Interviewer: The target is the response regulator rcp1 from Rhodocyclales. The site is a patch of helices and loops with both charged and hydrophobic side chains, and the binder is an antibody Fv, numbered sequentially along each chain.

The target sequence is: MASSTVMLIEDAADDAELISQALADDIPREQILVFADGGAALDYLFCRGDHAGRDPAELPAFILLDLKLPRLSGFDILKEIRGNDITHLIPVTVLSASDDADDVRTAAMLGANSYVHKAGDFARQRDDLARLARYWLDLNIPPPASARH

The starting design is: VH: EVQLQESGPSLVKPSQTLSLTCSVTGDSVTRDLWSWIRKFPGNKLEYMGYISRRGRADYHPSLKSRISITRDTSKNQHYLQLSSVTTEDTATYYCANRSGAYWGEGTLVTVSA VL: DIVLTQSPATLSVTPGDSVSLSCRASQSIFDSLHWYQQKSHESPRLLIKYATELESGIPSRFSGSGSGTDFTLSINSVETEDFGMYFCQQSFGTQRTFGGGTKLEIK

Computed backbone of the complex, before any changes:
Amino acid sequence: MASSTVMLIEDAADDAELISQALADDIPREQILVFADGGAALDYLFCRGDHAGRDPAELPAFILLDLKLPRLSGFDILKEIRGNDITHLIPVTVLSASDDADDVRTAAMLGANSYVHKAGDFARQRDDLARLARYWLDLNIPPPASARH
Amino acid sequence: EVQLQESGPSLVKPSQTLSLTCSVTGDSVTRDLWSWIRKFPGNKLEYMGYISRRGRADYHPSLKSRISITRDTSKNQHYLQLSSVTTEDTATYYCANRSGAYWGEGTLVTVSA
Amino acid sequence: DIVLTQSPATLSVTPGDSVSLSCRASQSIFDSLHWYQQKSHESPRLLIKYATELESGIPSRFSGSGSGTDFTLSINSVETEDFGMYFCQQSFGTQRTFGGGTKLEIK
Repeated sequence: MASSTVMLIEDAADDAELISQALADDIPREQILVFADGGAALDYLFCRGDHAGRDPAELPAFILLDLKLPRLSGFDILKEIRGNDITHLIPVTVLSASDDADDVRTAAMLGANSYVHKAGDFARQRDDLARLARYWLDLNIPPPASARH
Repeated sequence: EVQLQESGPSLVKPSQTLSLTCSVTGDSVTRDLWSWIRKFPGNKLEYMGYISRRGRADYHPSLKSRISITRDTSKNQHYLQLSSVTTEDTATYYCANRSGAYWGEGTLVTVSA
Repeated sequence: DIVLTQSPATLSVTPGDSVSLSCRASQSIFDSLHWYQQKSHESPRLLIKYATELESGIPSRFSGSGSGTDFTLSINSVETEDFGMYFCQQSFGTQRTFGGGTKLEIK
């Protein structure tokens, strides 16, 4: 299986669609896993509930994570991802409308790999997300798929 | 030097909309993040929300249904509107930049019939 | 929201005393804690940012320490202009919150 999935955690359906369209030139739509609920995203990653049969070694190539989510904040989700032995190395980019330096600081302290602002203009967002996808998929050297301890 | 000044009515009736203006001098309203904070009787401080450099506002969830923070870049001002006020909204209202380095003098708003 | 608990509520001291004010967070906020002073009829004044960083123009008798959940503001040799309210505030969560305050008053 040479294809890579990308996880998008975004509760606003309009934003999720725009982000998916912006990624479409670099990532086939069927490889973009969209979760509107942070708990559901964690269930997928941790192989819980409806995802109990999923292969835990088949992880997203990277995660796009919004901060403002209804039940669990993006910071809560990031903390959970980094605290789990299977998921703690997945690249996570916070993709957020917040330009508050303290949100950037918190994301970094919780182990986000990068922080990207949502662009207000679709053409700009498409360009930004194309750069991001090509970085994670083409340029970045990911860590080994798993390390047993 | 950055200076902020709040202005608006000191008395508002219940169910009306509280409207305040923050005038910014010494910096452009588009180059920083600008917040509204209020201090209740009894010295309790509450962060109400802010407007970003890009003009997007973010609000405390408890206020989201009745708060609006906007700006006018030509006047170098940002604004607070709080609808459907009650006596529990009586407080001193401050504008500040997000880092807290610059604060306005504050304006007491009393909500009373 | 992240709750900040300040203690004591009131601290009565004589000028020249050294004091410590406590702020405890309901979860780890790393170093994302800030200290403000507010005197009667004045706006809050930032003293310390990111737990330990003294704000420009603040006298060196003020210092901050701590990380994680437990933070301290120290005033070495209290001066008469230091009496007033002290608040801690966190910028770690998606919602910024303030502590309930400590009143520093003359004995």

How do the two meet?

Designer: The heavy chain mainly covers the target's loop from Ser98 to Asp100, while the light chain lies along its helix from Asp102 to Leu110. Every structure and binding effect here is a computed prediction, not a measurement.

Interviewer: What happens with heavy-chain S52K + light-chain Y50K?

Designer: Heavy-chain Ser52 grazes target Asp99, while light-chain Tyr50 hydrogen-bonds to target Asp102 and rests against it and Arg105. The mutant shows a large predicted loss. It has no reliable pose. Losing the tyrosine's contacts may matter, but the edits cannot be judged separately.

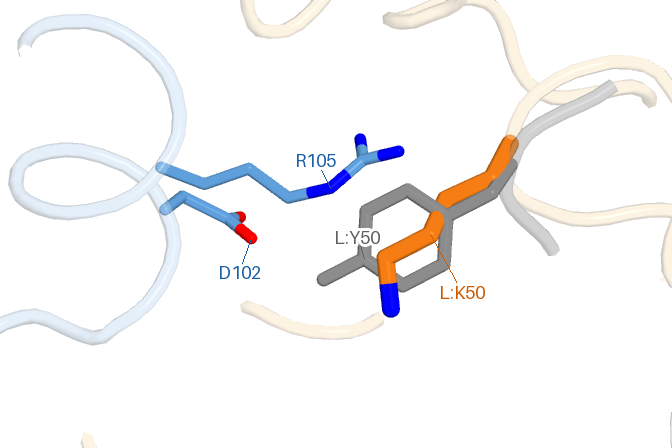
Light-chain Y50K is shown with target Asp102 and Arg105, with the old side chain gray, the new one orange and target residues blue. The close-ups each come from a single predicted structure, whose polar contacts are dashed; the description keeps to bonds found in a majority of the models.

Interviewer: And heavy-chain V29I + light-chain Q95N?

Designer: Val29 has no lasting target contact, and Gln95 only brushes target Lys68. Computed binding goes up, making this the best design so far. The new residues touch no more than the old ones, though heavy-chain Arg56 now leans on target Ala97. The benefit may be indirect, and neither edit can claim it alone. Both carry forward.

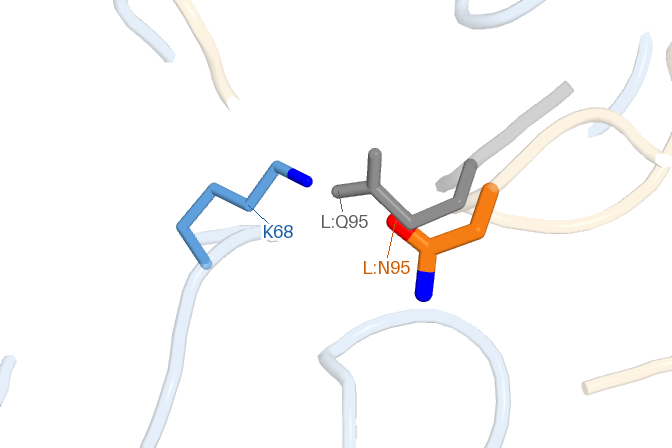
Light-chain Q95N is shown with target Lys68.

Interviewer: What about light-chain F30I?

Designer: Phe30, in CDR-L1, lies against Met109 on the target helix. This mutant is expected to be a much weaker binder. The model cannot place it with confidence. Isoleucine is still hydrophobic, so the methionine may need a broad aromatic face to rest on.

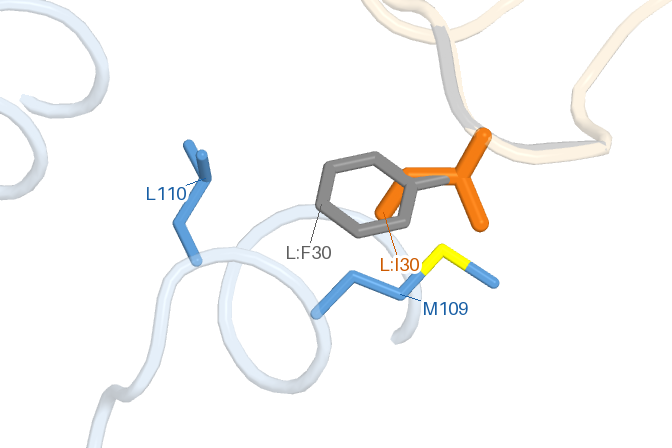
Light-chain F30I is laid onto the earlier design's pose beside target Met109 and Leu110.

Interviewer: How does light-chain D31E fare?

Designer: Asp31 forms a salt bridge with target Arg105. The edit is expected to reduce affinity sharply. No dependable pose emerges. Glutamate keeps the charge but adds a methylene, which suggests that the carboxylate has to sit at a particular distance from the backbone.

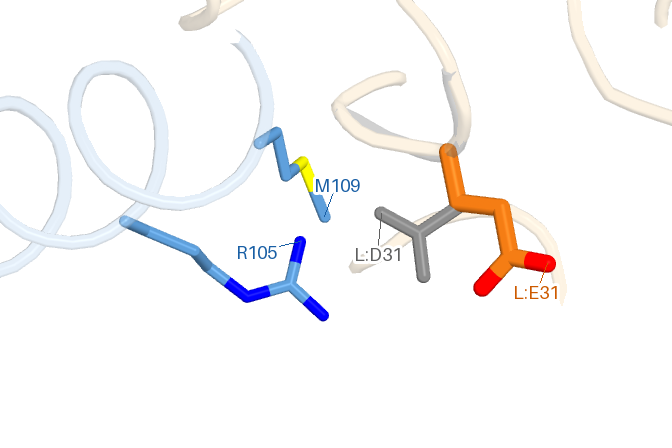
Light-chain D31E is laid onto the earlier design's pose beside target Arg105 and Met109.

Interviewer: What does heavy-chain R54N do?

Designer: Arg54, in CDR-H2, starts out hydrogen-bonded to the backbone of target Lys118, but in the best design so far it only skims target Asp99 and His117. The result is a predicted gain, and the edit is kept. Asn54 has just a faint contact with Asp99, so the contacts do not explain the improvement.

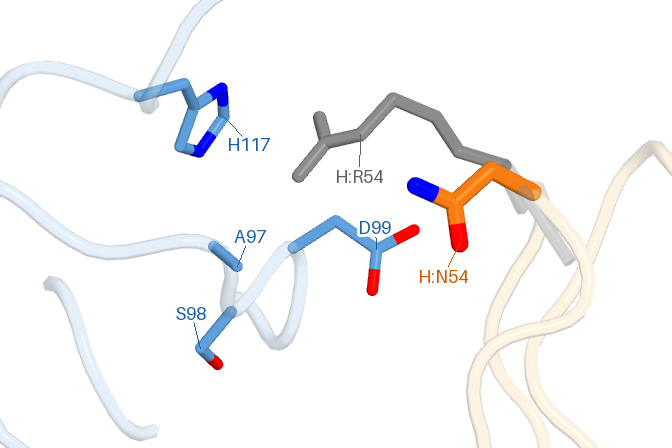
Heavy-chain R54N is shown with target Ala97, Ser98, Asp99 and His117.

Interviewer: And light-chain D31F?

Designer: This replaces the aspartate paired with target Arg105. Computed binding goes down steeply. The mutant has no convincing placement, and phenylalanine cannot form a salt bridge. Taken with the glutamate result, that suggests both charge and short length matter here.

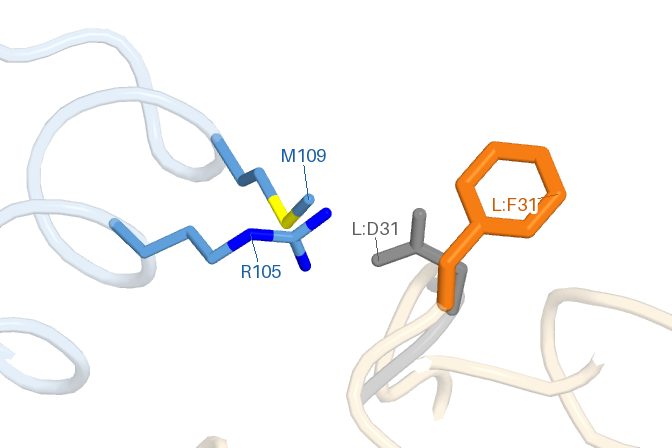
Light-chain D31F is laid onto the earlier design's pose beside target Arg105 and Met109.

Interviewer: What comes of heavy-chain Y50D + D58R?

Designer: At this stage heavy-chain Tyr50 lightly touches target Ser98, Asp100 and Asp103, and Asp58 makes a salt bridge with target Lys68. By the model, the mutant is far less likely to bind. Its pose is uncertain. An acid near aspartates and an arginine near a lysine could both be repelled, though their shares of the loss are unknown.

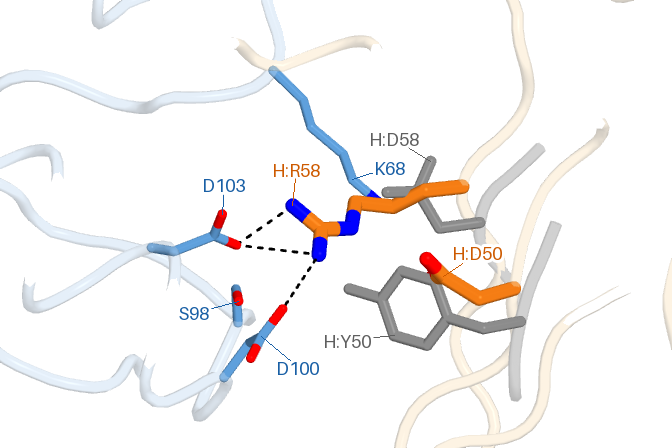
Heavy-chain Y50D + D58R is shown with target Lys68, Ser98, Asp100 and Asp103.

Interviewer: How about light-chain Y50I?

Designer: That CDR-L2 tyrosine lies against target Asp102 and Arg105 and hydrogen-bonds to the aspartate. There is a large predicted loss. Isoleucine keeps only the Arg105 contact, and the pose shifts. Light-chain Ser91 loses its hydrogen bond to Asp102, and the backbone of heavy-chain Arg53 loses one to target Asp99. New contacts, including a salt bridge from heavy-chain Arg56 to target Asp15, do not compensate. The tyrosine's ring and hydroxyl probably help hold the Fv in register.

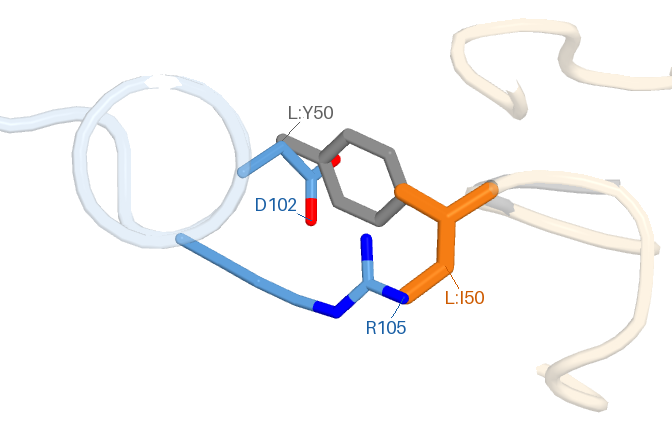
Light-chain Y50I is shown with target Asp102 and Arg105, with the old binder laid onto the new pose.

Interviewer: What happens with light-chain T94F?

Designer: Thr94, in CDR-L3, sits against target Phe75. Computed binding is about the same, so the edit is not kept. The new ring reaches target Leu67, Lys68, Ser73 and Asp103 as well as Phe75, but light-chain Tyr50 loses its packing against target Asp102. The added bulk may cost as much elsewhere as it earns locally.

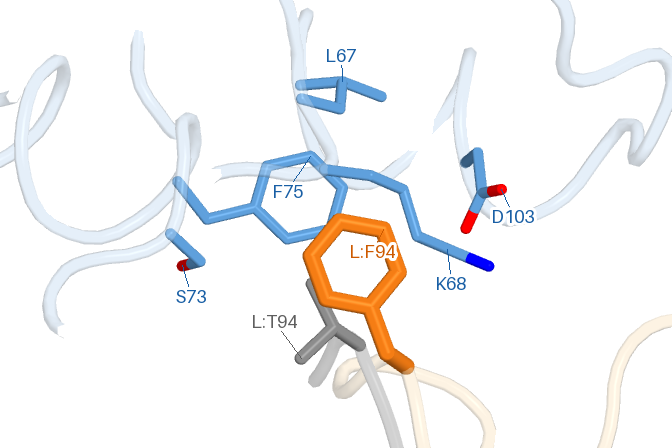
Light-chain T94F is shown with target Leu67, Lys68, Ser73, Phe75 and Asp103.

Interviewer: And light-chain F30Y?

Designer: Phe30 is the ring resting on target Met109. Predicted affinity is essentially unchanged, and phenylalanine stays. Tyrosine holds the same contact, while heavy-chain Y50's hydrogen bond to target Ser98, seen in the starting design, returns. The ring seems to be what counts at light-chain position 30, with the hydroxyl adding little.

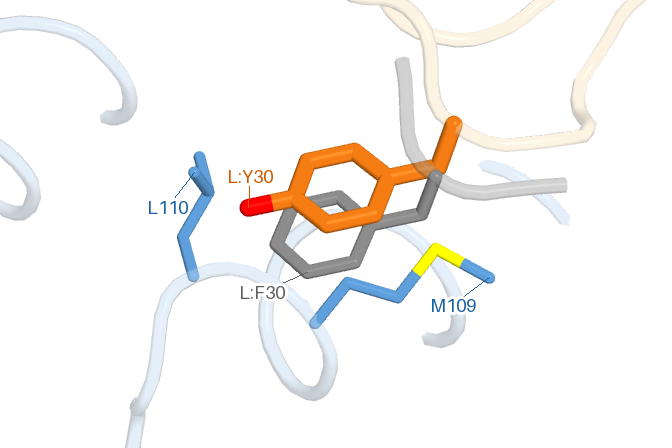
Light-chain F30Y is shown with target Met109 and Leu110.

Interviewer: What about light-chain F30N?

Designer: The starting contact is again with target Met109. This mutant is expected to be a far weaker binder. Asparagine still touches the methionine. Elsewhere, heavy-chain Arg53 loses its hydrogen bond to the backbone of target Asp99, although heavy-chain Tyr50 and Asn54 gain contacts. Merely touching Met109 appears insufficient, as a small polar amide is a poor substitute for an aromatic surface.

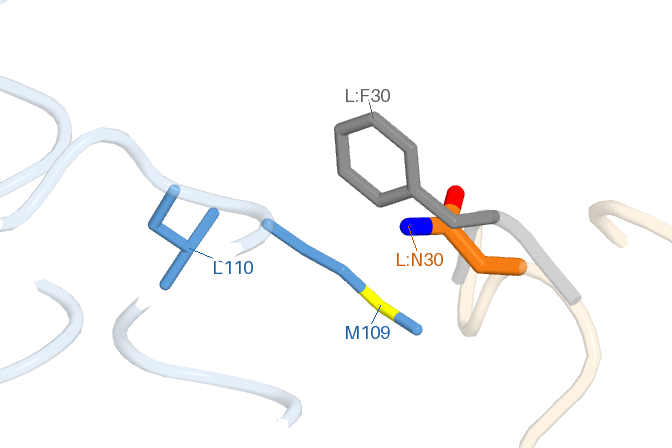
Light-chain F30N is shown with target Met109 and Leu110.

Interviewer: How does light-chain T94I fare?

Designer: The threonine's partner is target Phe75. The edit is expected to enhance affinity, and it joins the best design so far. Isoleucine keeps that contact and adds target Leu67, Lys68 and Ser73. It branches like threonine but is larger and nonpolar, so it probably fills this partly hydrophobic patch without the disturbance seen with phenylalanine.

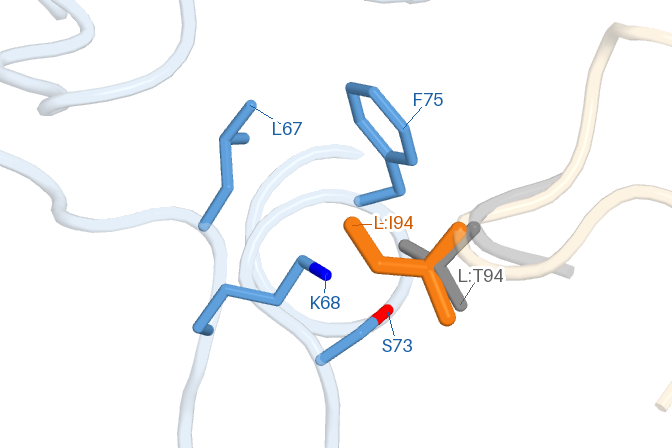
Light-chain T94I is shown with target Leu67, Lys68, Ser73 and Phe75.

Interviewer: What does heavy-chain R98S do?

Designer: Arg98, in CDR-H3, forms a salt bridge with target Asp100. Computed binding goes down, so arginine stays. Serine hardly reaches the aspartate. Heavy-chain Asn54 gains contacts with target His117 and Lys118, and heavy-chain Arg56 pairs with target Asp15, but these apparently cannot replace a positive charge at the acidic loop.

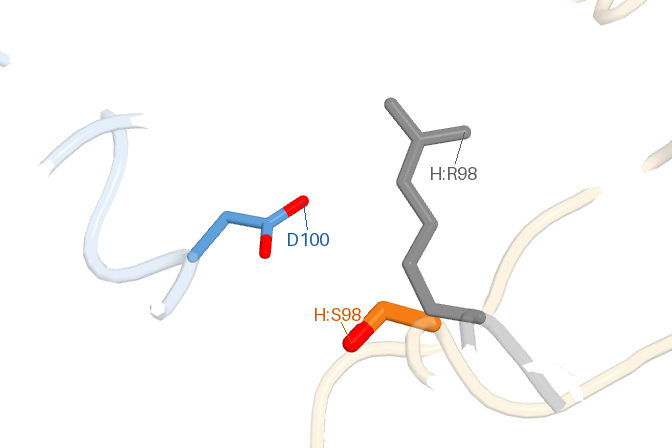
Heavy-chain R98S is shown with target Asp100.

Interviewer: And heavy-chain Y50H + light-chain F92E?

Designer: In the best design so far, heavy-chain Tyr50 hydrogen-bonds to target Ser98. Light-chain Phe92 covers target Thr106, Met109 and Leu110, and its backbone hydrogen-bonds to Thr106. The model makes this mutant much less likely to bind. It yields no trustworthy pose. A charge against that largely hydrophobic helix face is a plausible cause, but the histidine may contribute too.

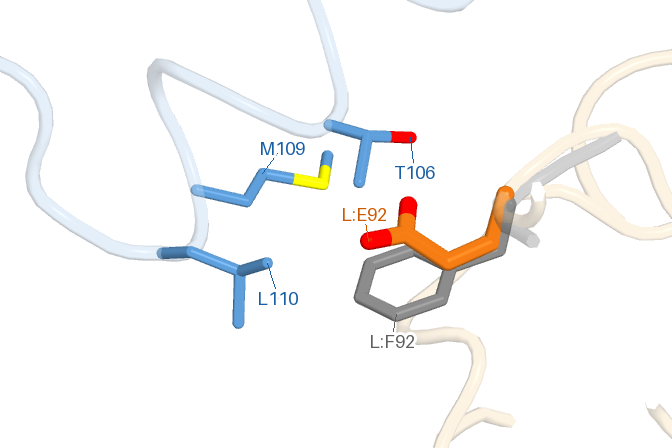
Light-chain F92E is laid onto the earlier design's pose beside target Thr106, Met109 and Leu110.

Interviewer: What comes of light-chain G93A?

Designer: Gly93 just grazes target Phe75. The outcome is a predicted loss, and glycine stays. Alanine makes no persistent target contact, and neighboring light-chain Ile94 loses touch with target Ser73. Glycine may allow a loop shape that seats the isoleucine.

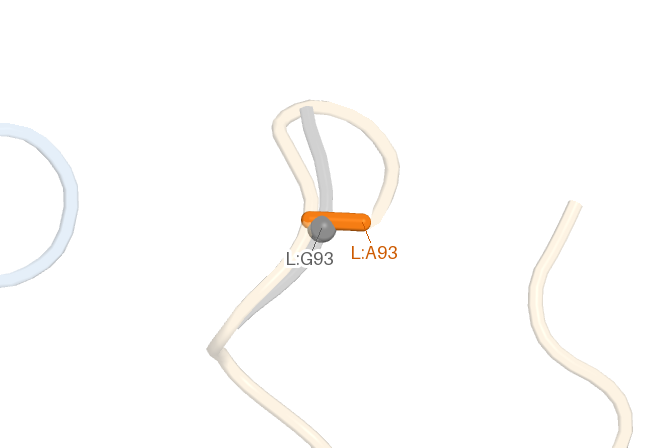
Light-chain G93A is shown with no target residue close enough to be drawn.

Interviewer: Which design is best overall?

Designer: It carries heavy-chain V29I + R54N and light-chain T94I + Q95N. It is expected to be a much stronger binder than the starting design, and its interface is predicted with confidence.

Its sequence is: VH: EVQLQESGPSLVKPSQTLSLTCSVTGDSITRDLWSWIRKFPGNKLEYMGYISRNGRADYHPSLKSRISITRDTSKNQHYLQLSSVTTEDTATYYCANRSGAYWGEGTLVTVSA VL: DIVLTQSPATLSVTPGDSVSLSCRASQSIFDSLHWYQQKSHESPRLLIKYATELESGIPSRFSGSGSGTDFTLSINSVETEDFGMYFCQQSFGINRTFGGGTKLEIK

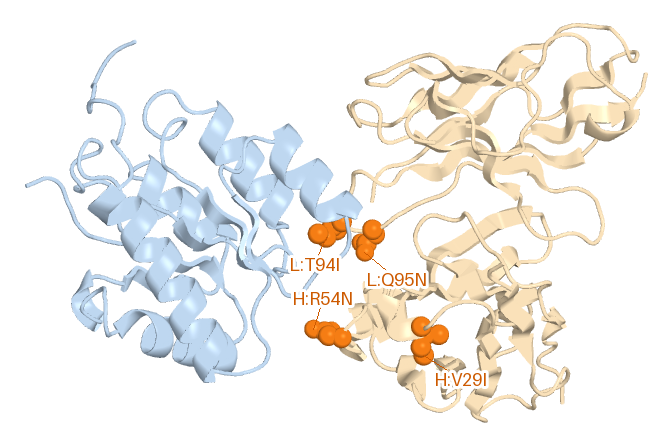
The whole final complex is shown with the target pale blue, the binder pale orange and side chains that differ from the start as orange spheres.

Interviewer: What does this target want from a binder?

Designer: The predictions favor matched charges. Heavy-chain Arg53 pairs with target Asp99, heavy-chain Arg98 with Asp100, and light-chain Arg96 with Asp100 and Asp102. Short acids meet the target's bases, light-chain Asp31 at Arg105 and heavy-chain Asp58 at Lys68. Of these binder residues, only Arg98 and Asp31 are tested individually.

Along the target helix, the predictions favor light-chain aromatics: phenylalanine or tyrosine at position 30 against Met109, Tyr50 at Asp102 and Arg105, and probably Phe92 over Thr106, Met109 and Leu110. Near target Phe75 they prefer a medium-sized hydrophobic residue, light-chain Ile94, with Gly93 beside it. At the lightly engaged heavy-chain position 54, they prefer asparagine to arginine.

They disfavor removing those rings, lengthening or neutralizing light-chain Asp31, giving up the heavy-chain Arg98 salt bridge and, probably, bringing like charges together. Extra contacts alone do not ensure a predicted gain, especially when existing ones are lost along the way.